Mutating a nanobody against bacterial glutaredoxin

The target is a bacterial glutaredoxin: MSDVKERIEKILEEHKAVLFMKGTPSFPQCGFSMRASAILQELGADYFAVDVLEDPEIREGIKVFGNWPTIPQLYVNKELLGGSDILMEMFETGELKAALEA

The starting nanobody, numbered sequentially like the target, is: EVQLVESGGGLVQAGGSLRLSCAASGSIEGIFLQRWYRQAPGKQRELVASIIKSGVEFYVDSVKGRFTISRDNAENTLYLQMNSLKPEDTAVYYCWDREKREPATEYWGQGTQVTVSS

Predicted structure:
């Protein structure tokens, strides 16, 4: 398909958990990305963060790849789990912790 | 608009099985997270199982190994296979769908009764 799809697939192959976000966990650039990274930190998750502001092709490509219109996006075992609001909901129920441990 | 209709409930003896279905009608574009909830008399509604569009499944501890959530995308139908049923599984079971957009609309079914006799 496109080079960006293959780049995304490689990232997902190399890391069990990947968060595509605006900014970094240390310096998030939007509230949705900040909330997503804070949730993962609270759970003690080992994850790889991709700052989409540094890579416009990834930024647009990940929306097509995940068929999900917004940033952030969390992937675990190559599968999209959701964005900020869904991740908060899954965190509160225990759904997210279970998915990260699977 | 999405309308959800549950079916497959009924009376079953402990140890038995039931398969619940939740058929969606209308447009299902944008649905991303789907759940089964249950509510026993006098208790709060509780999450039972969920599945996201990618296929990741979640189960609460009380049903792990006994219940299986699944989806038939061609028929727009969500299933809950319930095995090794116990009297404490007695409840009205509801399906629930959520759009992937934020903020999103939630859709609820009317519920189907499951009664497990000892």
């Amino acid at each position: 398909m496109s080079d960006v799809k293959e780049r995304i697939e490689k990232i997902l192959e190399e890391h069990k958990a990947v968060l595509f976000m605006k900014g970094t966990p240390s310096f998030p650039q939007c509230g949705f990305s900040m909330r997503a990274s804070a949730i993962l930190q609270e759970l003690g998750a080992d994850y790889f963060a991709v700052d989409v502001l540094e890579d416009p092709e990834i930024r647009e490509g990940i929306k097509v790849f995940g068929n999900w219109p917004t940033i952030p996006q969390l992937y675990v075992n190559k599968e999209l789990l959701g964005g900020s609001d869904i991740l908060m909901e899954m965190f509160e129920t225990g759904e997210l912790k279970a998915a990260l441990e699977a | 608009e999405v309308q959800l209709v549950e079916s497959g409930g009924g009376l079953v003896q402990a140890g038995g099985s039931l398969r619940l279905s939740c058929a969606a009608s209308g447009s299902i574009e944008g649905i991303f997270l789907q759940r089964w909830y249950r509510q026993a008399p006098g208790k709060q509604r509780e999450l039972v199982a969920s599945i996201i569009k990618s296929g990741v499944e979640f189960y609460v501890d009380s049903v792990k190994g006994r219940f299986t959530i699944s989806r038939d995308n061609a028929e727009n139908t969500l299933y809950l296979q319930m095995n090794s049923l116990k009297p404490e599984d007695t409840a009205v079971y509801y399906c629930w769908d959520r759009e992937k957009r934020e903020p999103a609309t939630e859709y609820w079914g009317q519920g189907t009764q499951v009664t497990v006799s000892s």

All structures and binding outcomes here come from computation, and none has been measured.

1. S54H+F58R+R98H is predicted to bind far worse than the starting design. In the starting nanobody, S54 and F58 of CDR2 rest against the target's E79 and G94/E95 respectively, while R98 of CDR3 lies on the target's I86 and forms a salt bridge with E89. The mutant cannot be placed reliably. Losing that bridge is a plausible cause, since histidine is shorter and mostly neutral, but the three mutations cannot be separated.

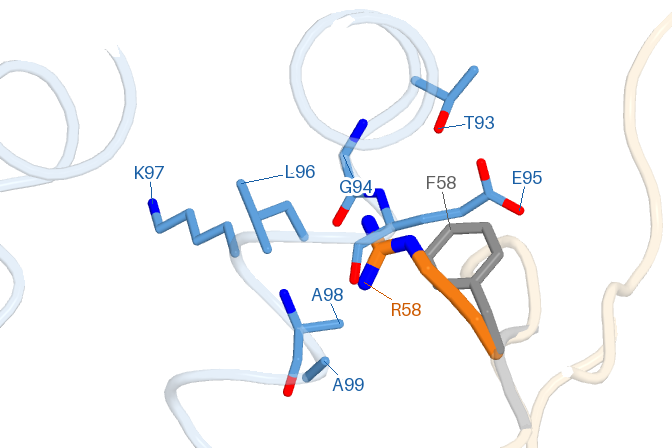
F58R, laid onto the earlier pose near target residues T93 to A99, with the old side chain gray, the new one orange and the target's residues blue. Dashes in these pictures mark polar contacts in a single prediction; only those that persist from model to model count as bonds in the text.

2. S54D leaves predicted binding about the same. Like the serine, the aspartate touches the target's E79, now bringing two negative charges together. Elsewhere, the binder's S50 gains contact with E95 and its I52 with M90. These gains may offset the repulsion, or water may screen it. The starting sequence remains the working design.

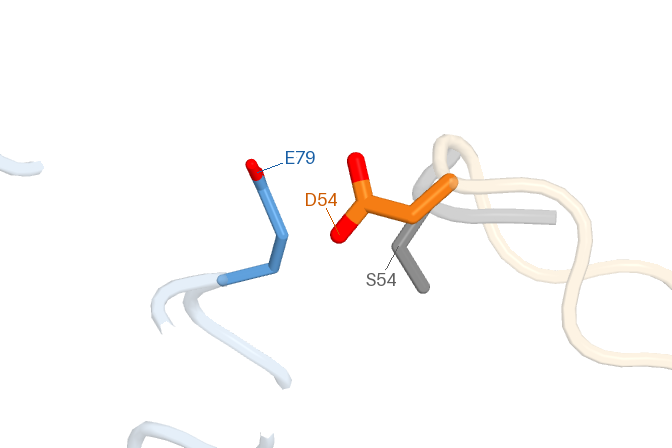
S54D beside the target's E79, with the old binder laid onto the new pose.

3. With I52F, predicted binding is stronger. The CDR2 isoleucine only grazes the target's L81, whereas the phenylalanine sits against strand residue L81 and helical residues M90, E95 and A99. The larger ring probably fills a mostly hydrophobic hollow that isoleucine leaves open. The binder's R35, already paired with E95, also gains a salt bridge to E89, and S50 adds contact with E95. This becomes the working design.

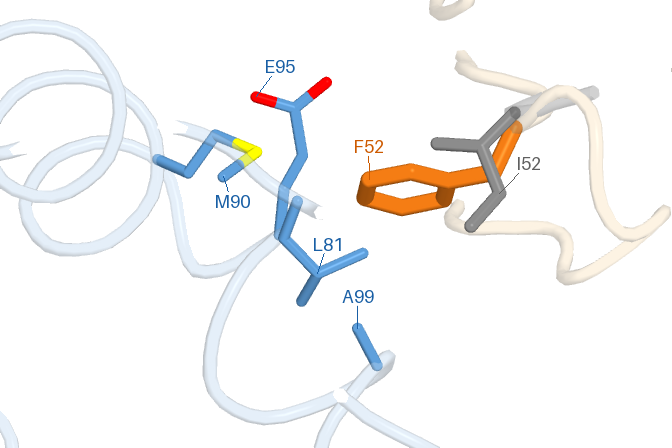
I52F among the target's L81, M90, E95 and A99, with the old binder laid onto the new pose.

4. V56W is predicted to diminish binding. The CDR2 valine touches A102 at the target's C-terminus, while the tryptophan lies along E95, A98 and A99. The binder's F52 loses contact with L81 and E95, S50 loses its packing against E95, and E106 comes near the like-charged E89. Although S54 picks up E79, the bulky indole seems to gain its own contacts at the expense of better ones nearby, and it is dropped.

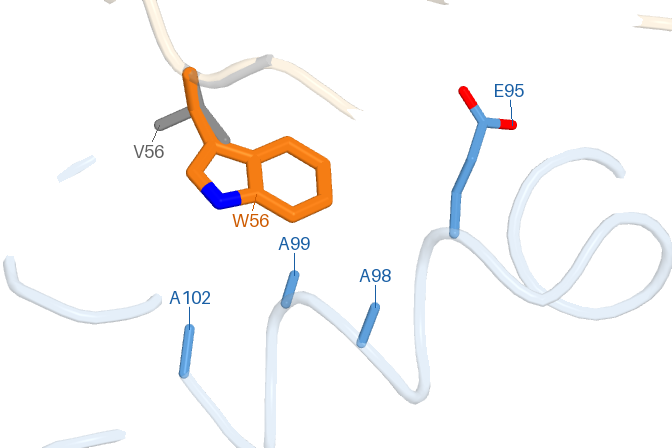
V56W near the target's E95, A98, A99 and A102, with the old binder laid onto the new pose.

5. F32N ranks higher than the working design. In CDR1, the phenylalanine leans on the target's I86; the asparagine instead makes a hydrogen bond to the backbone of L80. A small amide is well suited to pairing with an exposed strand backbone, which may be worth more here than the hydrophobic contact. The gain comes despite the binder's E106 approaching the target's E89, and N32 is carried forward alongside F52.

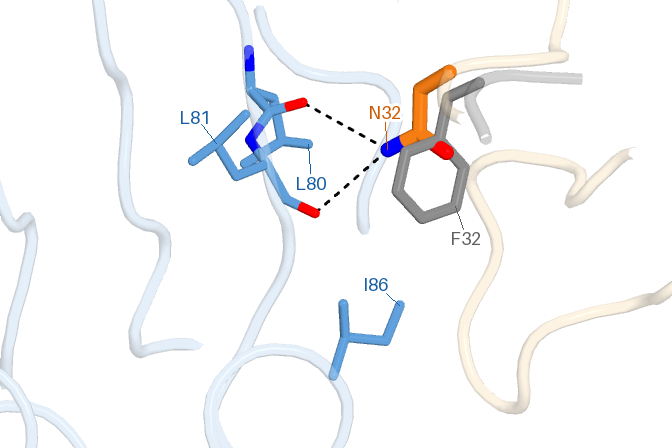
F32N with the target's L80, L81 and I86.

6. F58H makes little difference to predicted binding. The binder's phenylalanine covers the target's G94, E95 and A98. Histidine keeps G94 and E95, gives up A98 and adds a hydrogen bond to the backbone of T93. The trade of nonpolar contact for a polar one appears roughly even, and the working design keeps F58.

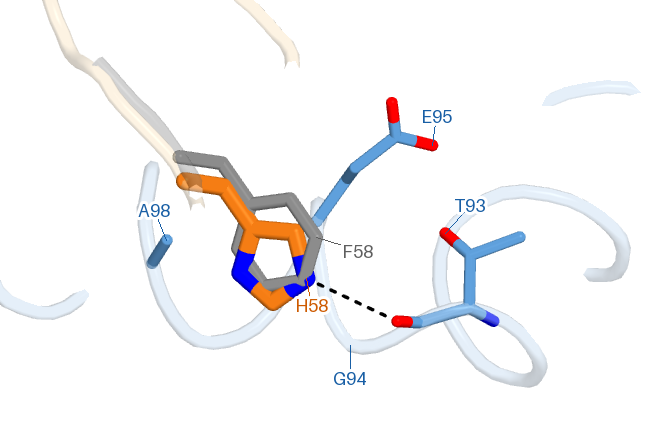
F58H with the target's T93, G94, E95 and A98.

7. S50N+F58K+E102L is predicted to diminish binding sharply. In the working design, the binder's S50 hydrogen-bonds to the target's E95, F58 covers G94, E95 and A98, and E102 in CDR3 rests on W68 and P69. No dependable pose emerges for the mutant. Two of the mutations alter the surroundings of E95, which could be the trouble, but none can be blamed individually and all are discarded.

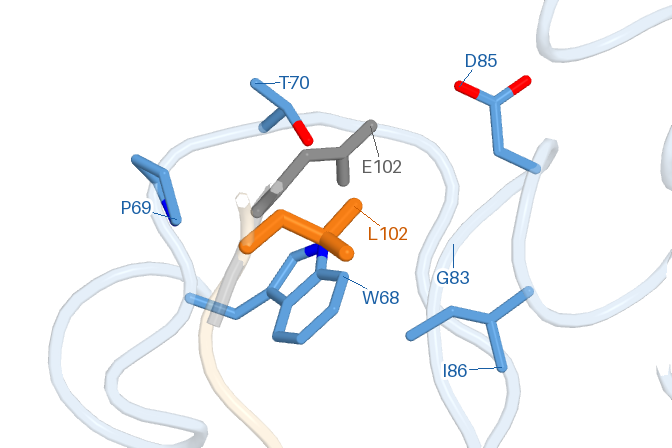
E102L, laid onto the earlier pose near the target's W68, P69, T70, G83, D85 and I86.

8. K53R ranks about level with the working design. Lysine and arginine at this CDR2 position both only brush the target's E79. The swap preserves the positive charge at a residue that seems to do little for the interface, and K53 stays.

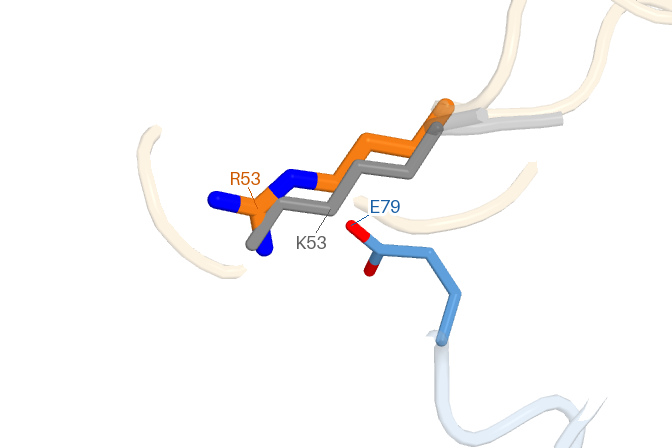
K53R next to the target's E79.

9. For K100L+R101N+E102G, predicted binding is much stronger. Beforehand, K100 in CDR3 hydrogen-bonds to the backbone of the target's G66 and contacts W68 and L80, R101 scarcely reaches W68, and E102 rests on W68 and P69. Afterwards, L100 gives up the hydrogen bond but keeps W68 and L80, hydrophobic partners that suit a leucine. N101 hydrogen-bonds to the target's N67, G102 pairs with that same residue backbone to backbone, and the binder's A104 settles against W68. Glycine's flexibility may let CDR3 fit this target loop more closely, but the credit belongs to the set, and all three mutations enter the working design.

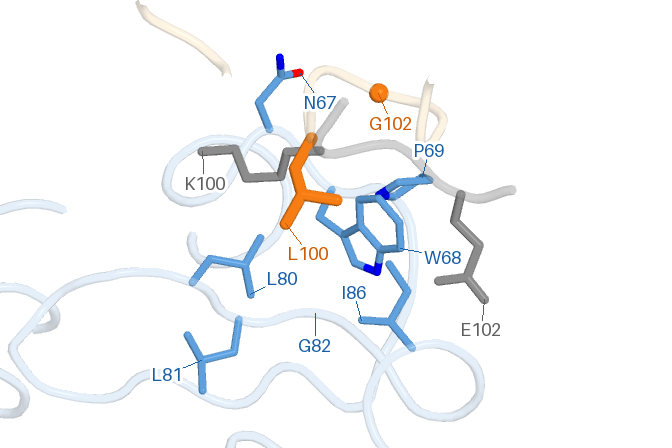
K100L and E102G with the target's N67, W68, P69, L80, L81, G82 and I86.

10. L33F+R35F+F58W ranks far lower. In the working design, CDR1 residue L33 is at the margin of the target's M90 and E95, R35 forms salt bridges with E89 and E95, and F58 covers G94, E95 and A98. The mutant's position on the target is uncertain, so its contacts cannot be read. It removes a positive charge facing acidic residues and adds aromatic bulk, either of which could be costly, and it is not kept.

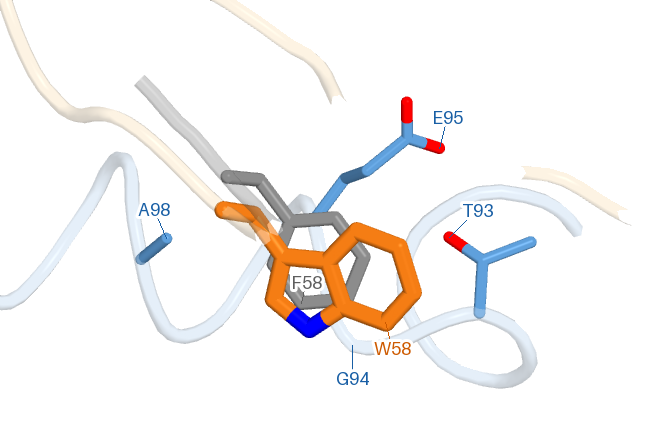
F58W, laid onto the earlier pose near the target's T93, G94, E95 and A98.

11. R35P is predicted to bind far worse, and again there is no trustworthy pose. This time the binder's arginine is the only residue changed. Proline cannot replace its salt bridges to the target's E89 and E95, and it may also distort the nanobody's backbone. The result supports keeping R35, though it does not distinguish lost charge from disturbed structure.

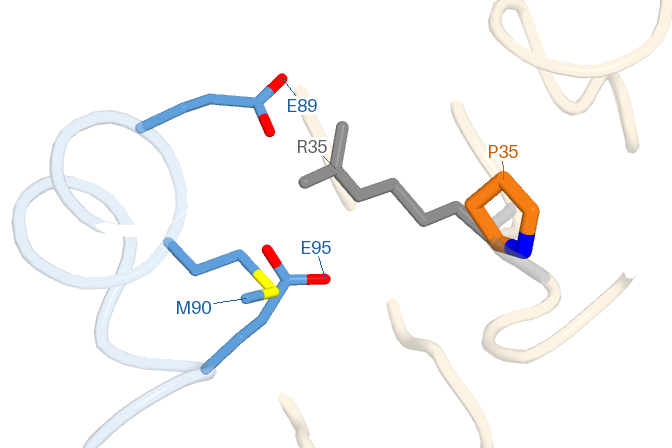
R35P, laid onto the earlier pose near the target's E89, M90 and E95.

12. S50P greatly weakens predicted binding. The CDR2 serine both touches the target's E95 and hydrogen-bonds to it; proline keeps the touch but has no hydrogen bond donor. The binder's F58 also loses contact with E95. The hydroxyl probably helps satisfy this carboxylate within the interface, although backbone strain from proline could contribute. S50 is retained.

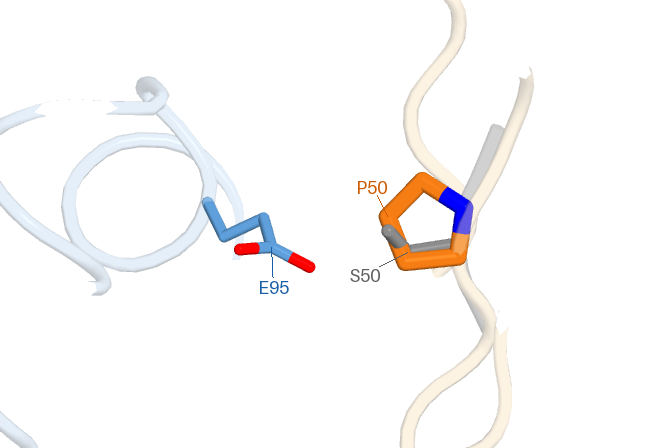
S50P beside the target's E95.

13. With F58V, predicted binding is essentially unchanged. Valine keeps contact with the target's E95 but not with G94 or A98. Elsewhere in the binder, L100 gains L81 and framework residue L47 loses E95. Taken with F58H, this suggests that phenylalanine is not essential here, though nothing is gained by replacing it and F58 stays.

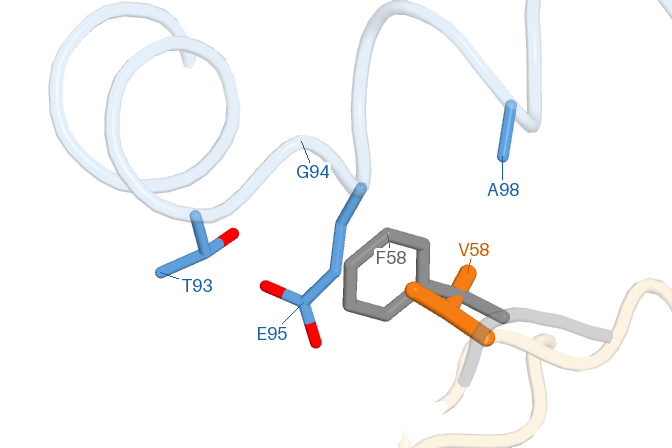
F58V with the target's T93, G94, E95 and A98.

14. R98N ranks far below the working design. The binder's arginine lays its long side chain on the target's I86 and pairs its charge with E89, whereas the short, neutral asparagine hardly reaches I86 and makes no salt bridge. The binder's N32 also loses its hydrogen bond to L80. New contact between L33 and M90, and relief of the E106–E89 repulsion, do not make up for this. Both length and charge probably matter, which would also fit the design containing R98H, and R98 is kept.

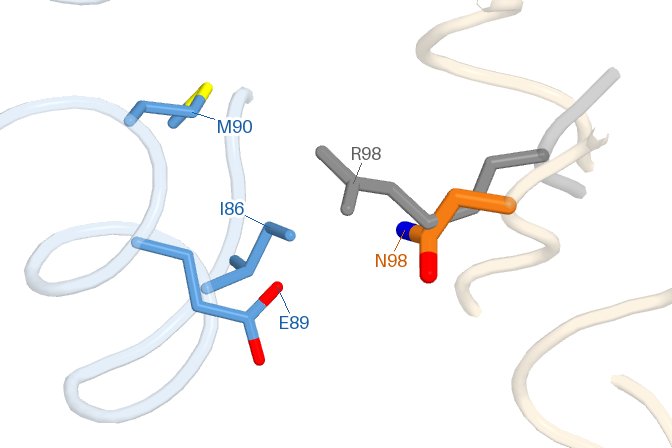
R98N with the target's I86, E89 and M90.

15. F52Y is predicted to bind much worse. The tyrosine keeps the phenylalanine's contacts with the target's L81, M90, E95 and A99 and adds a hydrogen bond to the E95 backbone, while the binder's E106 is no longer close to E89. These contacts do not explain the loss. One possibility is that burying a hydroxyl in a snug, largely nonpolar hollow costs more than the hydrogen bond returns. F52 remains.

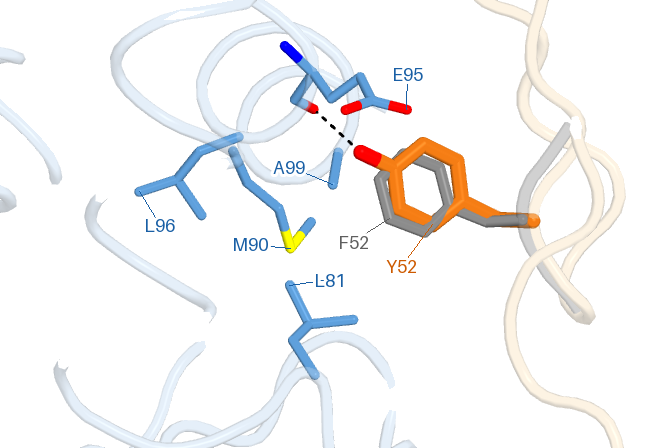
F52Y among the target's L81, M90, E95, L96 and A99.

16. For N32W+R35K+F58K, predicted binding is far weaker, with no reliable placement on the target. The mutations replace binder residues that hydrogen-bond to the L80 backbone (N32), bridge E89 and E95 (R35), and cover G94, E95 and A98 (F58). Lysine at 35 keeps the charge but lacks arginine's broad guanidinium group, and tryptophan at 32 is much bulkier than asparagine. Which change matters most is unresolved, and none is adopted.

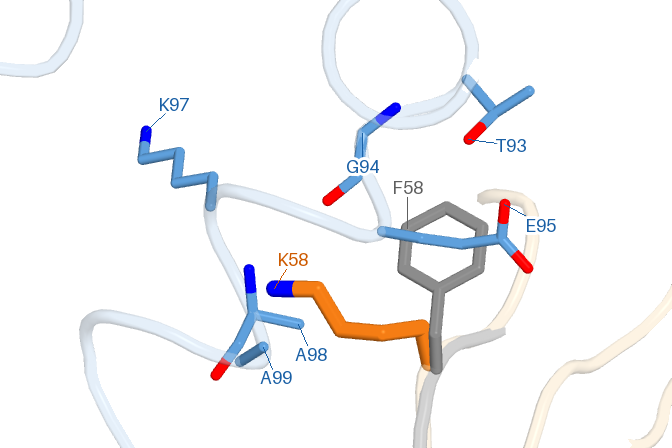
F58K, laid onto the earlier pose near the target's T93, G94, E95, K97, A98 and A99.

17. V56F ranks lower than the working design. The binder's valine touches the target's A98 and A102, and phenylalanine adds A99. However, N32 loses its hydrogen bond to the L80 backbone, even as E106 moves clear of E89. As with V56W, a large ring here seems to disturb contacts elsewhere, so V56 is kept.

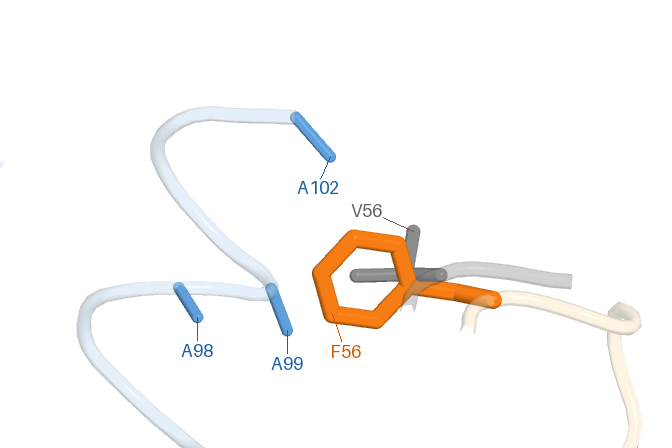
V56F with the target's A98, A99 and A102.

The best design overall is design 9, which carries F32N+I52F+K100L+R101N+E102G. It has a confidently modelled interface and is predicted to bind far better than the starting nanobody.

Its sequence is: EVQLVESGGGLVQAGGSLRLSCAASGSIEGINLQRWYRQAPGKQRELVASIFKSGVEFYVDSVKGRFTISRDNAENTLYLQMNSLKPEDTAVYYCWDRELNGPATEYWGQGTQVTVSS

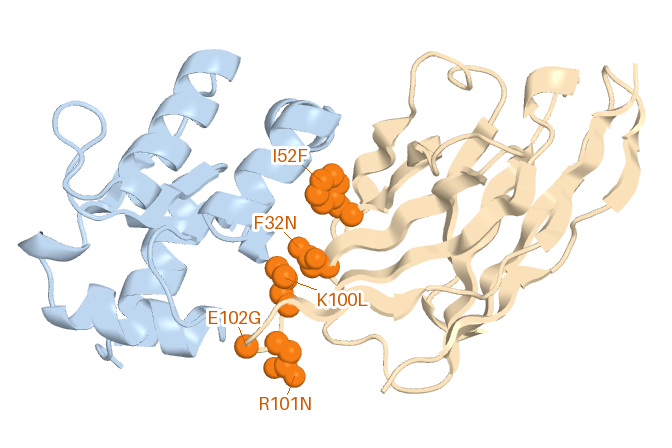
The whole final complex, with the target pale blue, the binder pale orange and the side chains that differ from the start as orange spheres.

Against this glutaredoxin, the predictions favor a binder that meets the helical glutamates E89 and E95 with arginines at 35 and 98 and a serine hydroxyl at 50. They favor phenylalanine at binder position 52, against the target's L81, M90 and A99, and asparagine at 32 to hydrogen-bond to the L80 backbone. In CDR3, they favor L100, N101 and G102 as a set, offering hydrophobic contact to the target's W68 and L80 and hydrogen bonds to N67.

Binder positions 53, 54 and 58 tolerate the single mutations tried, with no predicted gain. The predictions argue against large aromatics at 56, tyrosine at 52, proline at 35 or 50, and a short, neutral residue at 98. Arginine, lysine and tryptophan at 58 appear only in combinations that rank far lower, so their individual effects are unknown. Extra contacts alone are a poor guide on this surface, since both V56F and F52Y add some and are still predicted to bind worse.